User: The target is the RNA polymerase subunit sigma-24 from Gammaproteobacteria, and the binder is a 64-residue minibinder.

Target: MQQAEEELLVLAAQDGDNRAFQRLFQRYQSALLRYGYKVSGDPQIAQDGTQEAWFRLARNIRQLDDPKAFKSWMYQLVHWSCIDLLKKTSGSELQLDQSDVVPEVSDNKSEQQESLNAAINRLPALEKQMIHLFYLEEMSVRQVAQVLRISEGTVKSRLNRARRLLKERFDV

Starting binder: MNFENFSEDEKKAFFFARALVLLFIKEYEELYKALGGSSSGSPPIFTEEEIEEMIERVAKRFLE

Predicted starting complex, target first:
Amino acid sequence: MQQAEEELLVLAAQDGDNRAFQRLFQRYQSALLRYGYKVSGDPQIAQDGTQEAWFRLARNIRQLDDPKAFKSWMYQLVHWSCIDLLKKTSGSELQLDQSDVVPEVSDNKSEQQESLNAAINRLPALEKQMIHLFYLEEMSVRQVAQVLRISEGTVKSRLNRARRLLKERFDV
Amino acid sequence: MNFENFSEDEKKAFFFARALVLLFIKEYEELYKALGGSSSGSPPIFTEEEIEEMIERVAKRFLE
């Protein structure tokens, strides 16, 4: 039922109904901002990238053929707008990443049950983004693939690999 | 909650879901604090009930 309401809002916004656009903004802004932060790790980039994503949507909303694709399209716009901004910030600040920064030498843990929290944080960025989209935003594999611009097979295989790695952290 | 008799997979799913949801809440709070509570909106409030519902949804999805 909420999906049907959203589809009607999208159709109305395509016809220039600013109230419908405002309702879509209210519905999604907080979640999109959070995702932009997950992607960039920078609150200002998250804010600016989300704002840019809404601007791009407003210019192009009439080109969306299927209103059901609105959610994945908005997250895709946020994702790649934040990536573009992140590249600009890094590019203007020449960073010499001498990945000599190995994680600090792991001591001889007498026995460690690494917290699952830390294990999630150490996953590669792509896997963390997939986990956010799939579990927290409840997107389908297809929607996640669309947001990240990768194949559904890649989403499936990487989610499965992340699951296995995290399950191996459980003791007993 | 009746998890005392859950399978190992179900226990792992709830442990994962709890970790993920708590991380998400922490990141969300960090984000809004850093934006200065730019104050156009009140800070988000997660009740204990809302947190539990998120945990249950994530755990169910992890088991699928």

What is the site like?

Reply: It is mostly helical. One region presents the target's hydrophobic L116, I120, I131, Y135, L136, L166 and F170; another mixes its L33, Y37 and P43 with positively charged R34 and K38. All structures here are computed rather than measured, as is every verdict on binding. Each step is compared with the incumbent, the best design so far.

User: Binder L23 touches target N117, I120 and N121, and binder L31 touches target L33, R34, Y37 and P43. Which way does affinity move with L23→Y plus L31→V?

Reply: Downward, by prediction. Y23 keeps its neighbours and hydrogen-bonds to target N121, but V31 reaches only target Y37. Valine may be too short, though the two replacements cannot be separated.

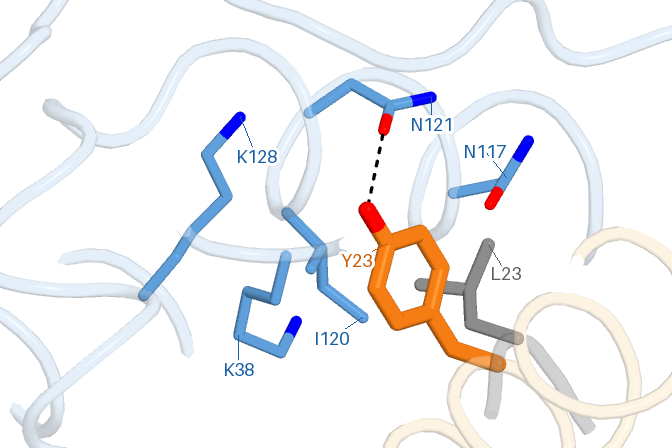
L23→Y near target N117, I120 and N121, with the old side chain gray, the new one orange and target residues blue. Throughout, dashed lines are the polar contacts of just the one model drawn; some don't hold up in repeat predictions, and the text doesn't count them.

User: Does L31→P, replacing that same leucine alone, reduce binding?

Reply: Yes, predicted binding falls sharply. P31 retains target Y37 and P43 but loses L33 and R34. Proline also lacks a backbone amide hydrogen, so it probably strains the binder's first helix.

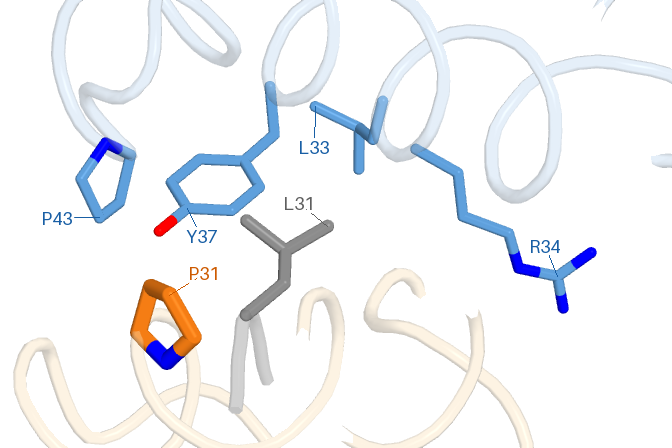
L31→P beside target L33, R34, Y37 and P43.

User: Binder S7 sits in a loop, with no lasting target contact. Briefly: S7→N and binding?

Reply: Essentially no predicted effect. N7 has no lasting contact either, which probably explains why this polar exchange matters little.

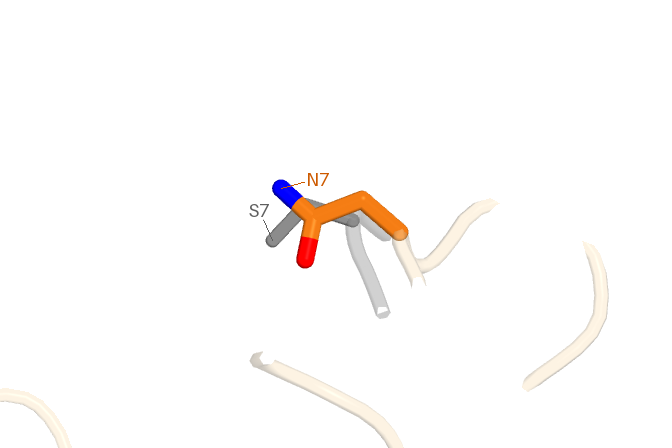
S7→N, with no target residue close enough to draw.

User: Binder F24 rests against target R34, H132 and L136. I was wondering whether F24→E makes a weaker binder.

Reply: Not weaker, just about equivalent in the model. E24 keeps target L136 and forms salt bridges with R34 and K38. Charge pairing plausibly compensates for the lost ring. The starting design remains the incumbent.

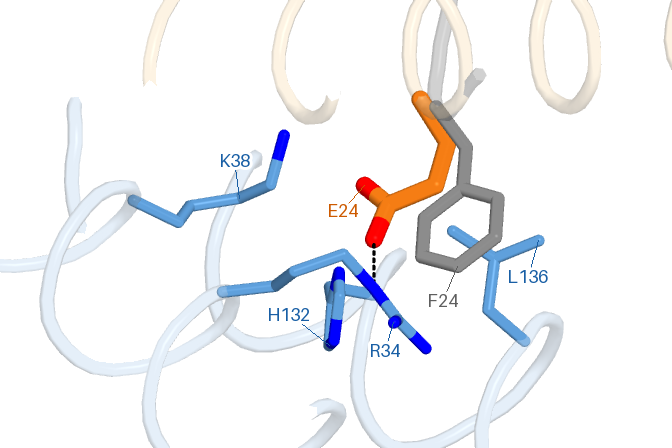
F24→E among target R34, K38, H132 and L136.

User: Binder L35 meets target L33, P43 and Q47, while F62, in the binder's second helix, meets target Y135, R163 and K167. True or false: L35→G with F62→L weakens binding.

Reply: True, it is predicted to be much weaker. G35 only grazes target Q47, and L62 keeps only target Y135. Losing packing in both regions is the likely cost, and glycine may also loosen the helix.

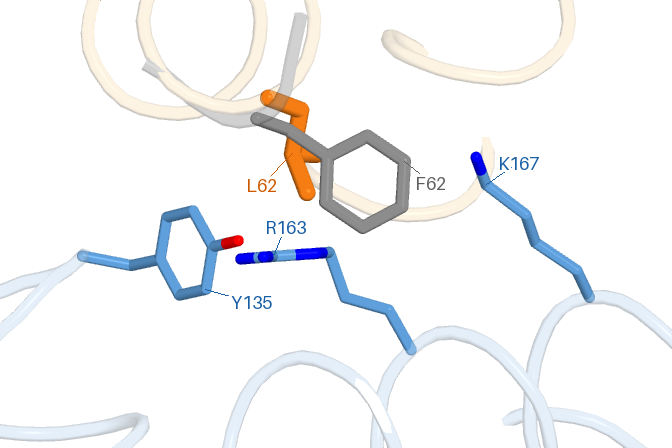
F62→L beside target Y135, R163 and K167.

User: Binder A34 touches target P43. Binder R61 lies against target F134, Y135 and E138 and hydrogen-bonds to the backbone of F134 and M139. Where does affinity go with A34→F and R61→L?

Reply: Down, as computed. F34 adds target Q44, while L61 settles against target I131, Y135 and R163. Leucine's side chain cannot supply arginine's hydrogen bonds, a plausible cause, although the bulkier F34 could contribute.

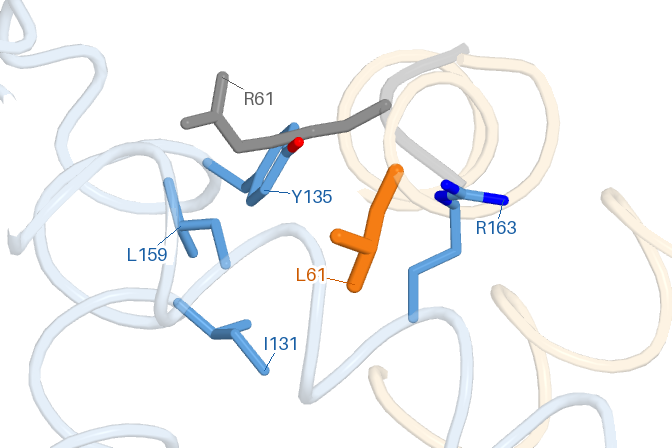
R61→L, with the old binder laid onto the new pose, near target I131, Y135, L159 and R163.

User: Binder L20 nestles against target I131, Y135 and L136, a helical turn from L23 on target N117, I120 and N121. Does L20→K with L23→S reduce binding?

Reply: Yes, the predicted loss is large. K20 keeps only I131 of those partners and lies near the like-charged target K38, while S23 has no stable contact. A positive charge in a hydrophobic patch looks costly, but this step cannot apportion blame.

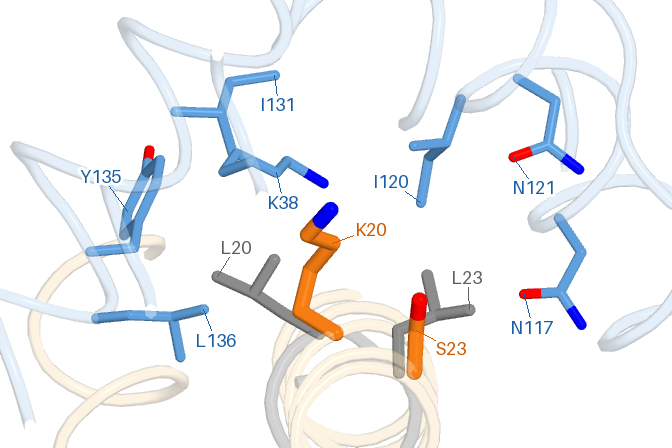
L20→K and L23→S with target K38, N117, I120, N121, I131, Y135 and L136.

User: Briefly: L23→Q alone, at that spot beside target N117, I120 and N121?

Reply: No appreciable effect on modelled binding. Q23 trades the packing for a hydrogen bond to target N121, apparently an even exchange on this partly polar surface.

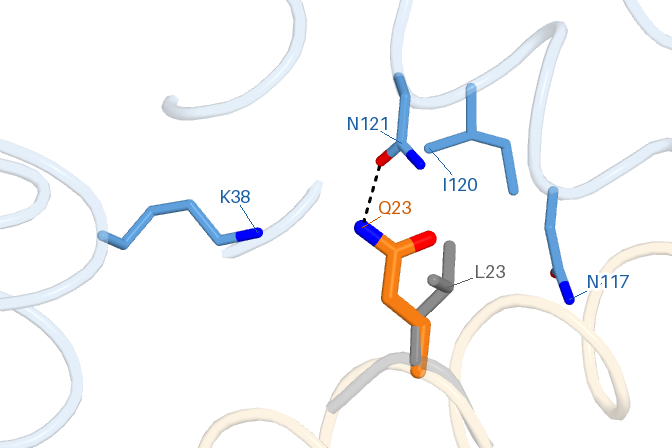
L23→Q near target K38, N117, I120 and N121.

User: Binder F15 contacts target L116 and F170, and binder F16 contacts target I120, Y135 and L166. Might F15→Y with F16→N make a weaker binder?

Reply: Yes, a weaker one is predicted. Y15 holds only target F170, and N16 merely brushes target L116, L166 and F170. Small, polar asparagine probably covers this hydrophobic surface poorly, though Y15 may share responsibility.

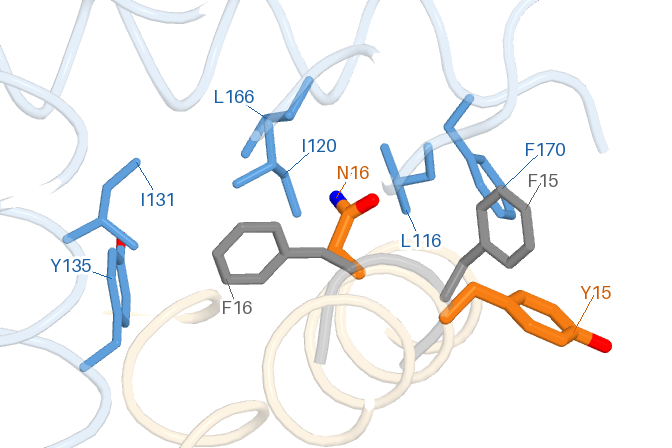
F16→N and F15→Y among target L116, I120, Y135, L166 and F170.

User: Binder K12 touches target F170, while the binder's loop residue S42 has no regular partner. True or false: K12→F with S42→K weakens binding.

Reply: False, predicted binding strengthens, and both replacements enter the new incumbent. F12 lies against target L116, L166, K167 and F170, whereas K42 makes no lasting contact. The ring filling a largely hydrophobic patch is the likelier explanation, though neither replacement is tested alone.

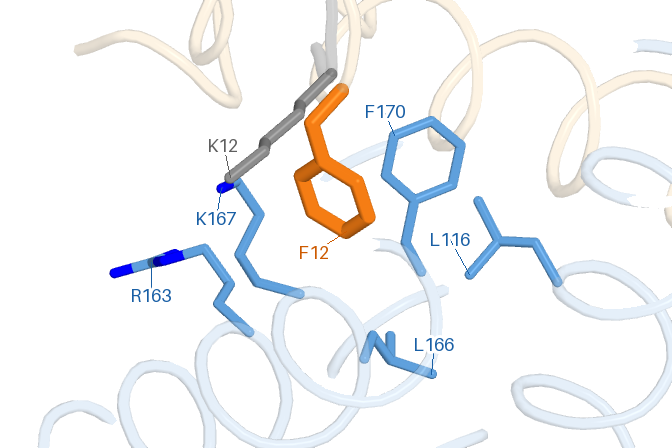
K12→F beside target L116, L166, K167 and F170.

User: In this incumbent, binder L23 touches only target I120. Which way does affinity move with L23→I?

Reply: Nowhere much; the prediction stays put. I23 reaches target N117 and N121 as well as I120, but those contacts seem to add little.

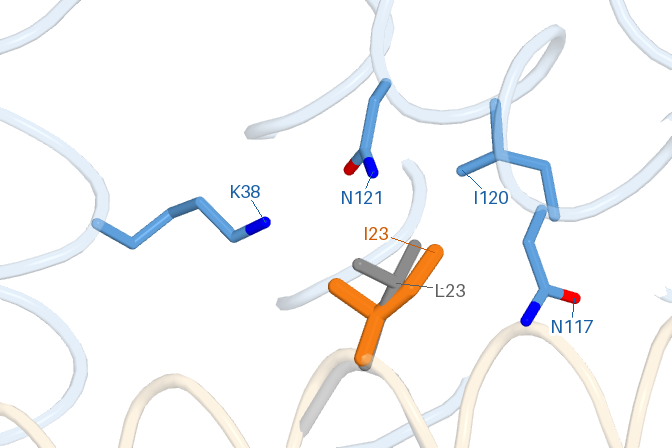
L23→I near target N117, I120 and N121.

User: Does L23→S, taking that leucine off target I120, reduce binding?

Reply: No, computed binding holds, although S23 only skims target N117 and N121. This suggests that L20→K drove the earlier paired loss, with the caveat that the incumbent has since changed.

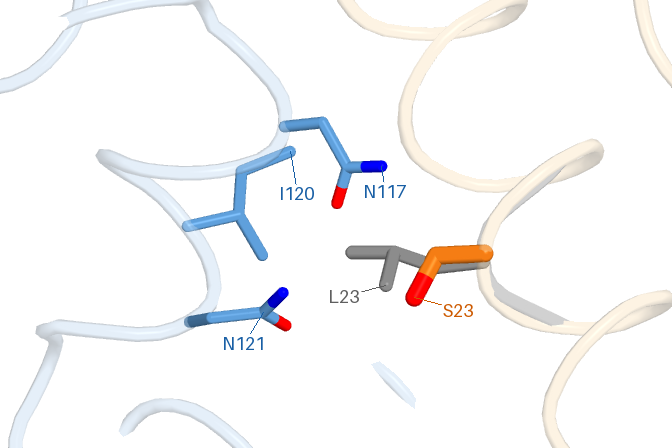
L23→S beside target N117, I120 and N121.

User: Binder L20 still sits on target I131, Y135 and L136. Briefly: L20→I and binding?

Reply: Little or no change is expected. I20 keeps target I131 and L136 and exchanges Y135 for I120. Hydrophobic character seems to matter more here than exact shape.

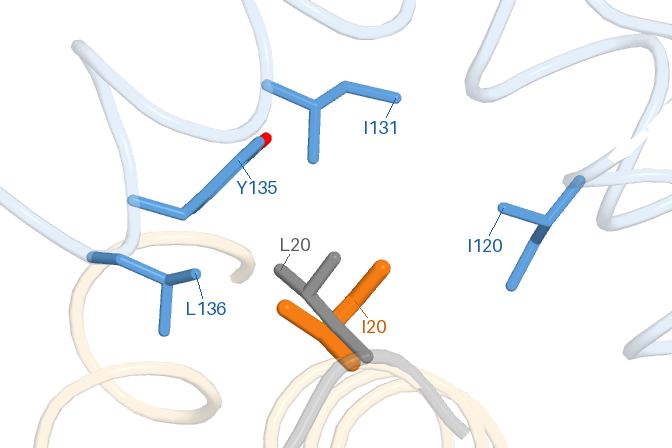
L20→I among target I120, I131, Y135 and L136.

User: Binder Y28 leans on target R34. Could you tell me whether Y28→W makes a weaker binder?

Reply: Not weaker, just comparable in the prediction. W28 also leans on target R34, so the larger ring presumably does the same job.

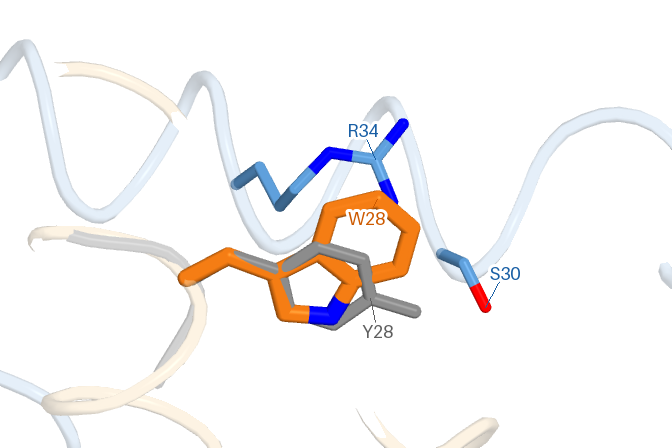
Y28→W near target S30 and R34.

User: Binder E27 touches target Y37 and forms a salt bridge with target K38. True or false: E27→V weakens binding.

Reply: True, modelled binding weakens. V27 still touches target Y37 but cannot pair with K38, and binder E30 and L35 lose some packing too. The missing salt bridge is the likeliest cause.

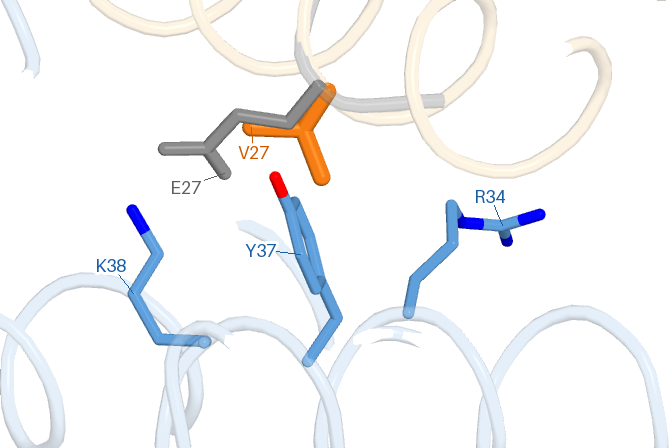
E27→V beside target R34, Y37 and K38.

User: Binder R18 contacts target Q113, and binder A19 contacts target L116 and N117. In which direction do R18→L and A19→H together move affinity?

Reply: Neither; it is predicted to stay about level. L18 loses touch with the target, while H19 keeps alanine's partners. Nearby contacts shift, but they do not clearly explain the balance.

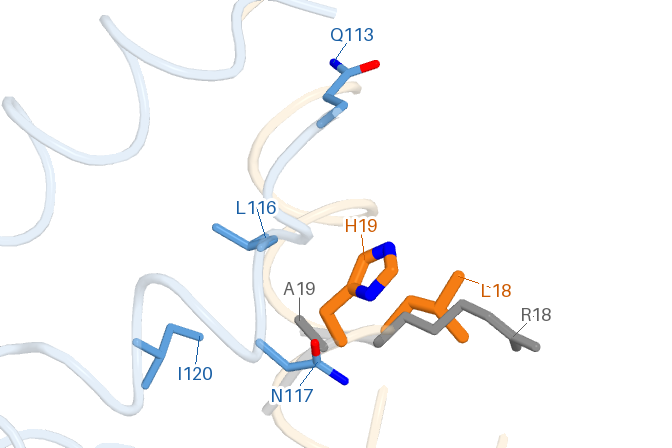
A19→H and R18→L near target Q113, L116, N117 and I120.

User: Binder Y28 rests on target R34, and S40 in the binder's loop grazes target S30. Does Y28→H with S40→G reduce binding?

Reply: No, binding holds in the model. H28 stays against target R34 and adds a hydrogen bond to it, while G40 brushes target Q29. A smaller ring appears sufficient. The incumbent is unchanged.

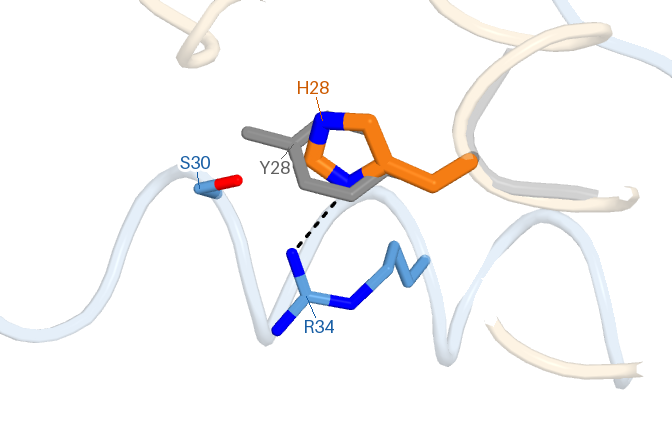
Y28→H beside target S30 and R34.

User: Binder F12 contacts target L116, L166, K167 and F170, and binder A34 contacts target P43. Briefly: F12→K plus A34→W?

Reply: It greatly impairs predicted binding. K12 gains a salt bridge with target D171 but keeps only F170 of the ring's partners, and W34 still touches just target P43. This fits an important role for F12, though tryptophan's bulk may add its own penalty.

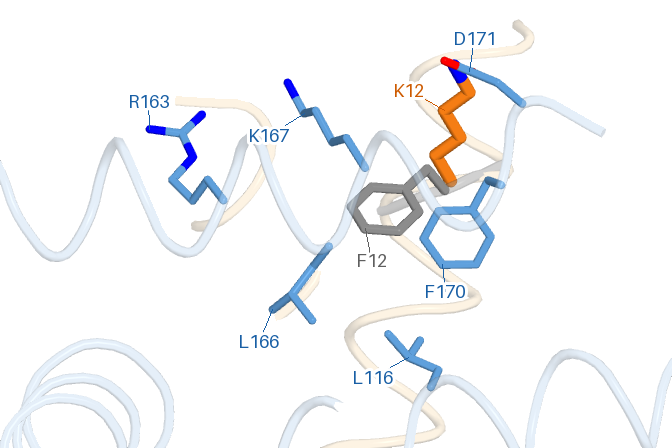
F12→K among target L116, L166, K167, F170 and D171.

User: Binder G41, in the loop, has no persistent target contact. I wonder whether G41→L makes a weaker binder.

Reply: Not weaker; it is predicted to be stronger, and it becomes the incumbent. L41 settles against target S30 and L33, although binder L35 loses its contact with L33. Leucine probably gives the loop a hydrophobic foothold that glycine cannot offer.

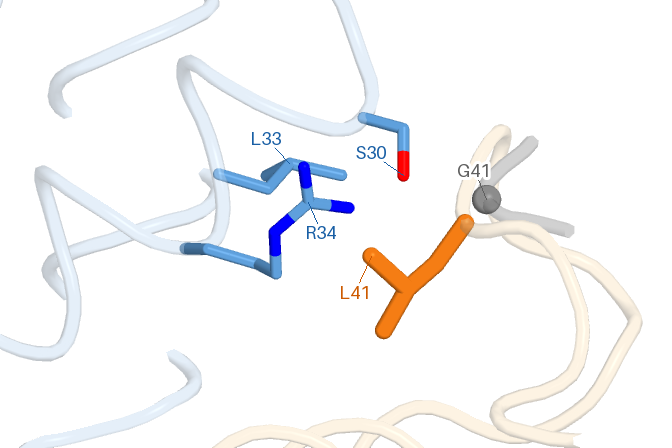
G41→L near target S30, L33 and R34.

User: Which design is best overall?

Reply: The one carrying K12→F, S42→K and G41→L. It is predicted to bind far better than the start, and its interface is modelled with confidence.

Final binder: MNFENFSEDEKFAFFFARALVLLFIKEYEELYKALGGSSSLKPPIFTEEEIEEMIERVAKRFLE

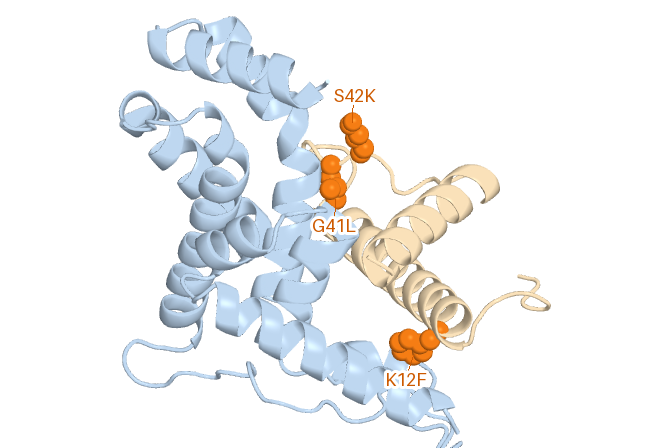
The whole final complex, with the target pale blue, the binder pale orange and side chains that differ from the start as orange spheres.

User: What does this target want from a binder?

Reply: The predictions favor hydrophobic coverage of both regions. Against the target surface containing L116, I131, Y135 and F170, they favor phenylalanines at binder positions 12, 15, 16 and 62, although that evidence comes from paired replacements, and leucine or isoleucine at 20. Around target L33 and P43, they favor leucines at binder 31, 41 and probably 35.

They also favor keeping specific polar partners: binder E27 opposite target K38 and, less certainly, binder R61 against the backbone of target F134 and M139. Binder 23 tolerates isoleucine, glutamine or serine, 24 accepts glutamate, and 28 takes different rings, all without a predicted gain.

The predictions discourage proline at binder 31 and valine at 27. From paired steps, they also caution against lysine at 20, shrinking the hydrophobic anchors, and placing large aromatics at 34, where both designs that tried one fare worse.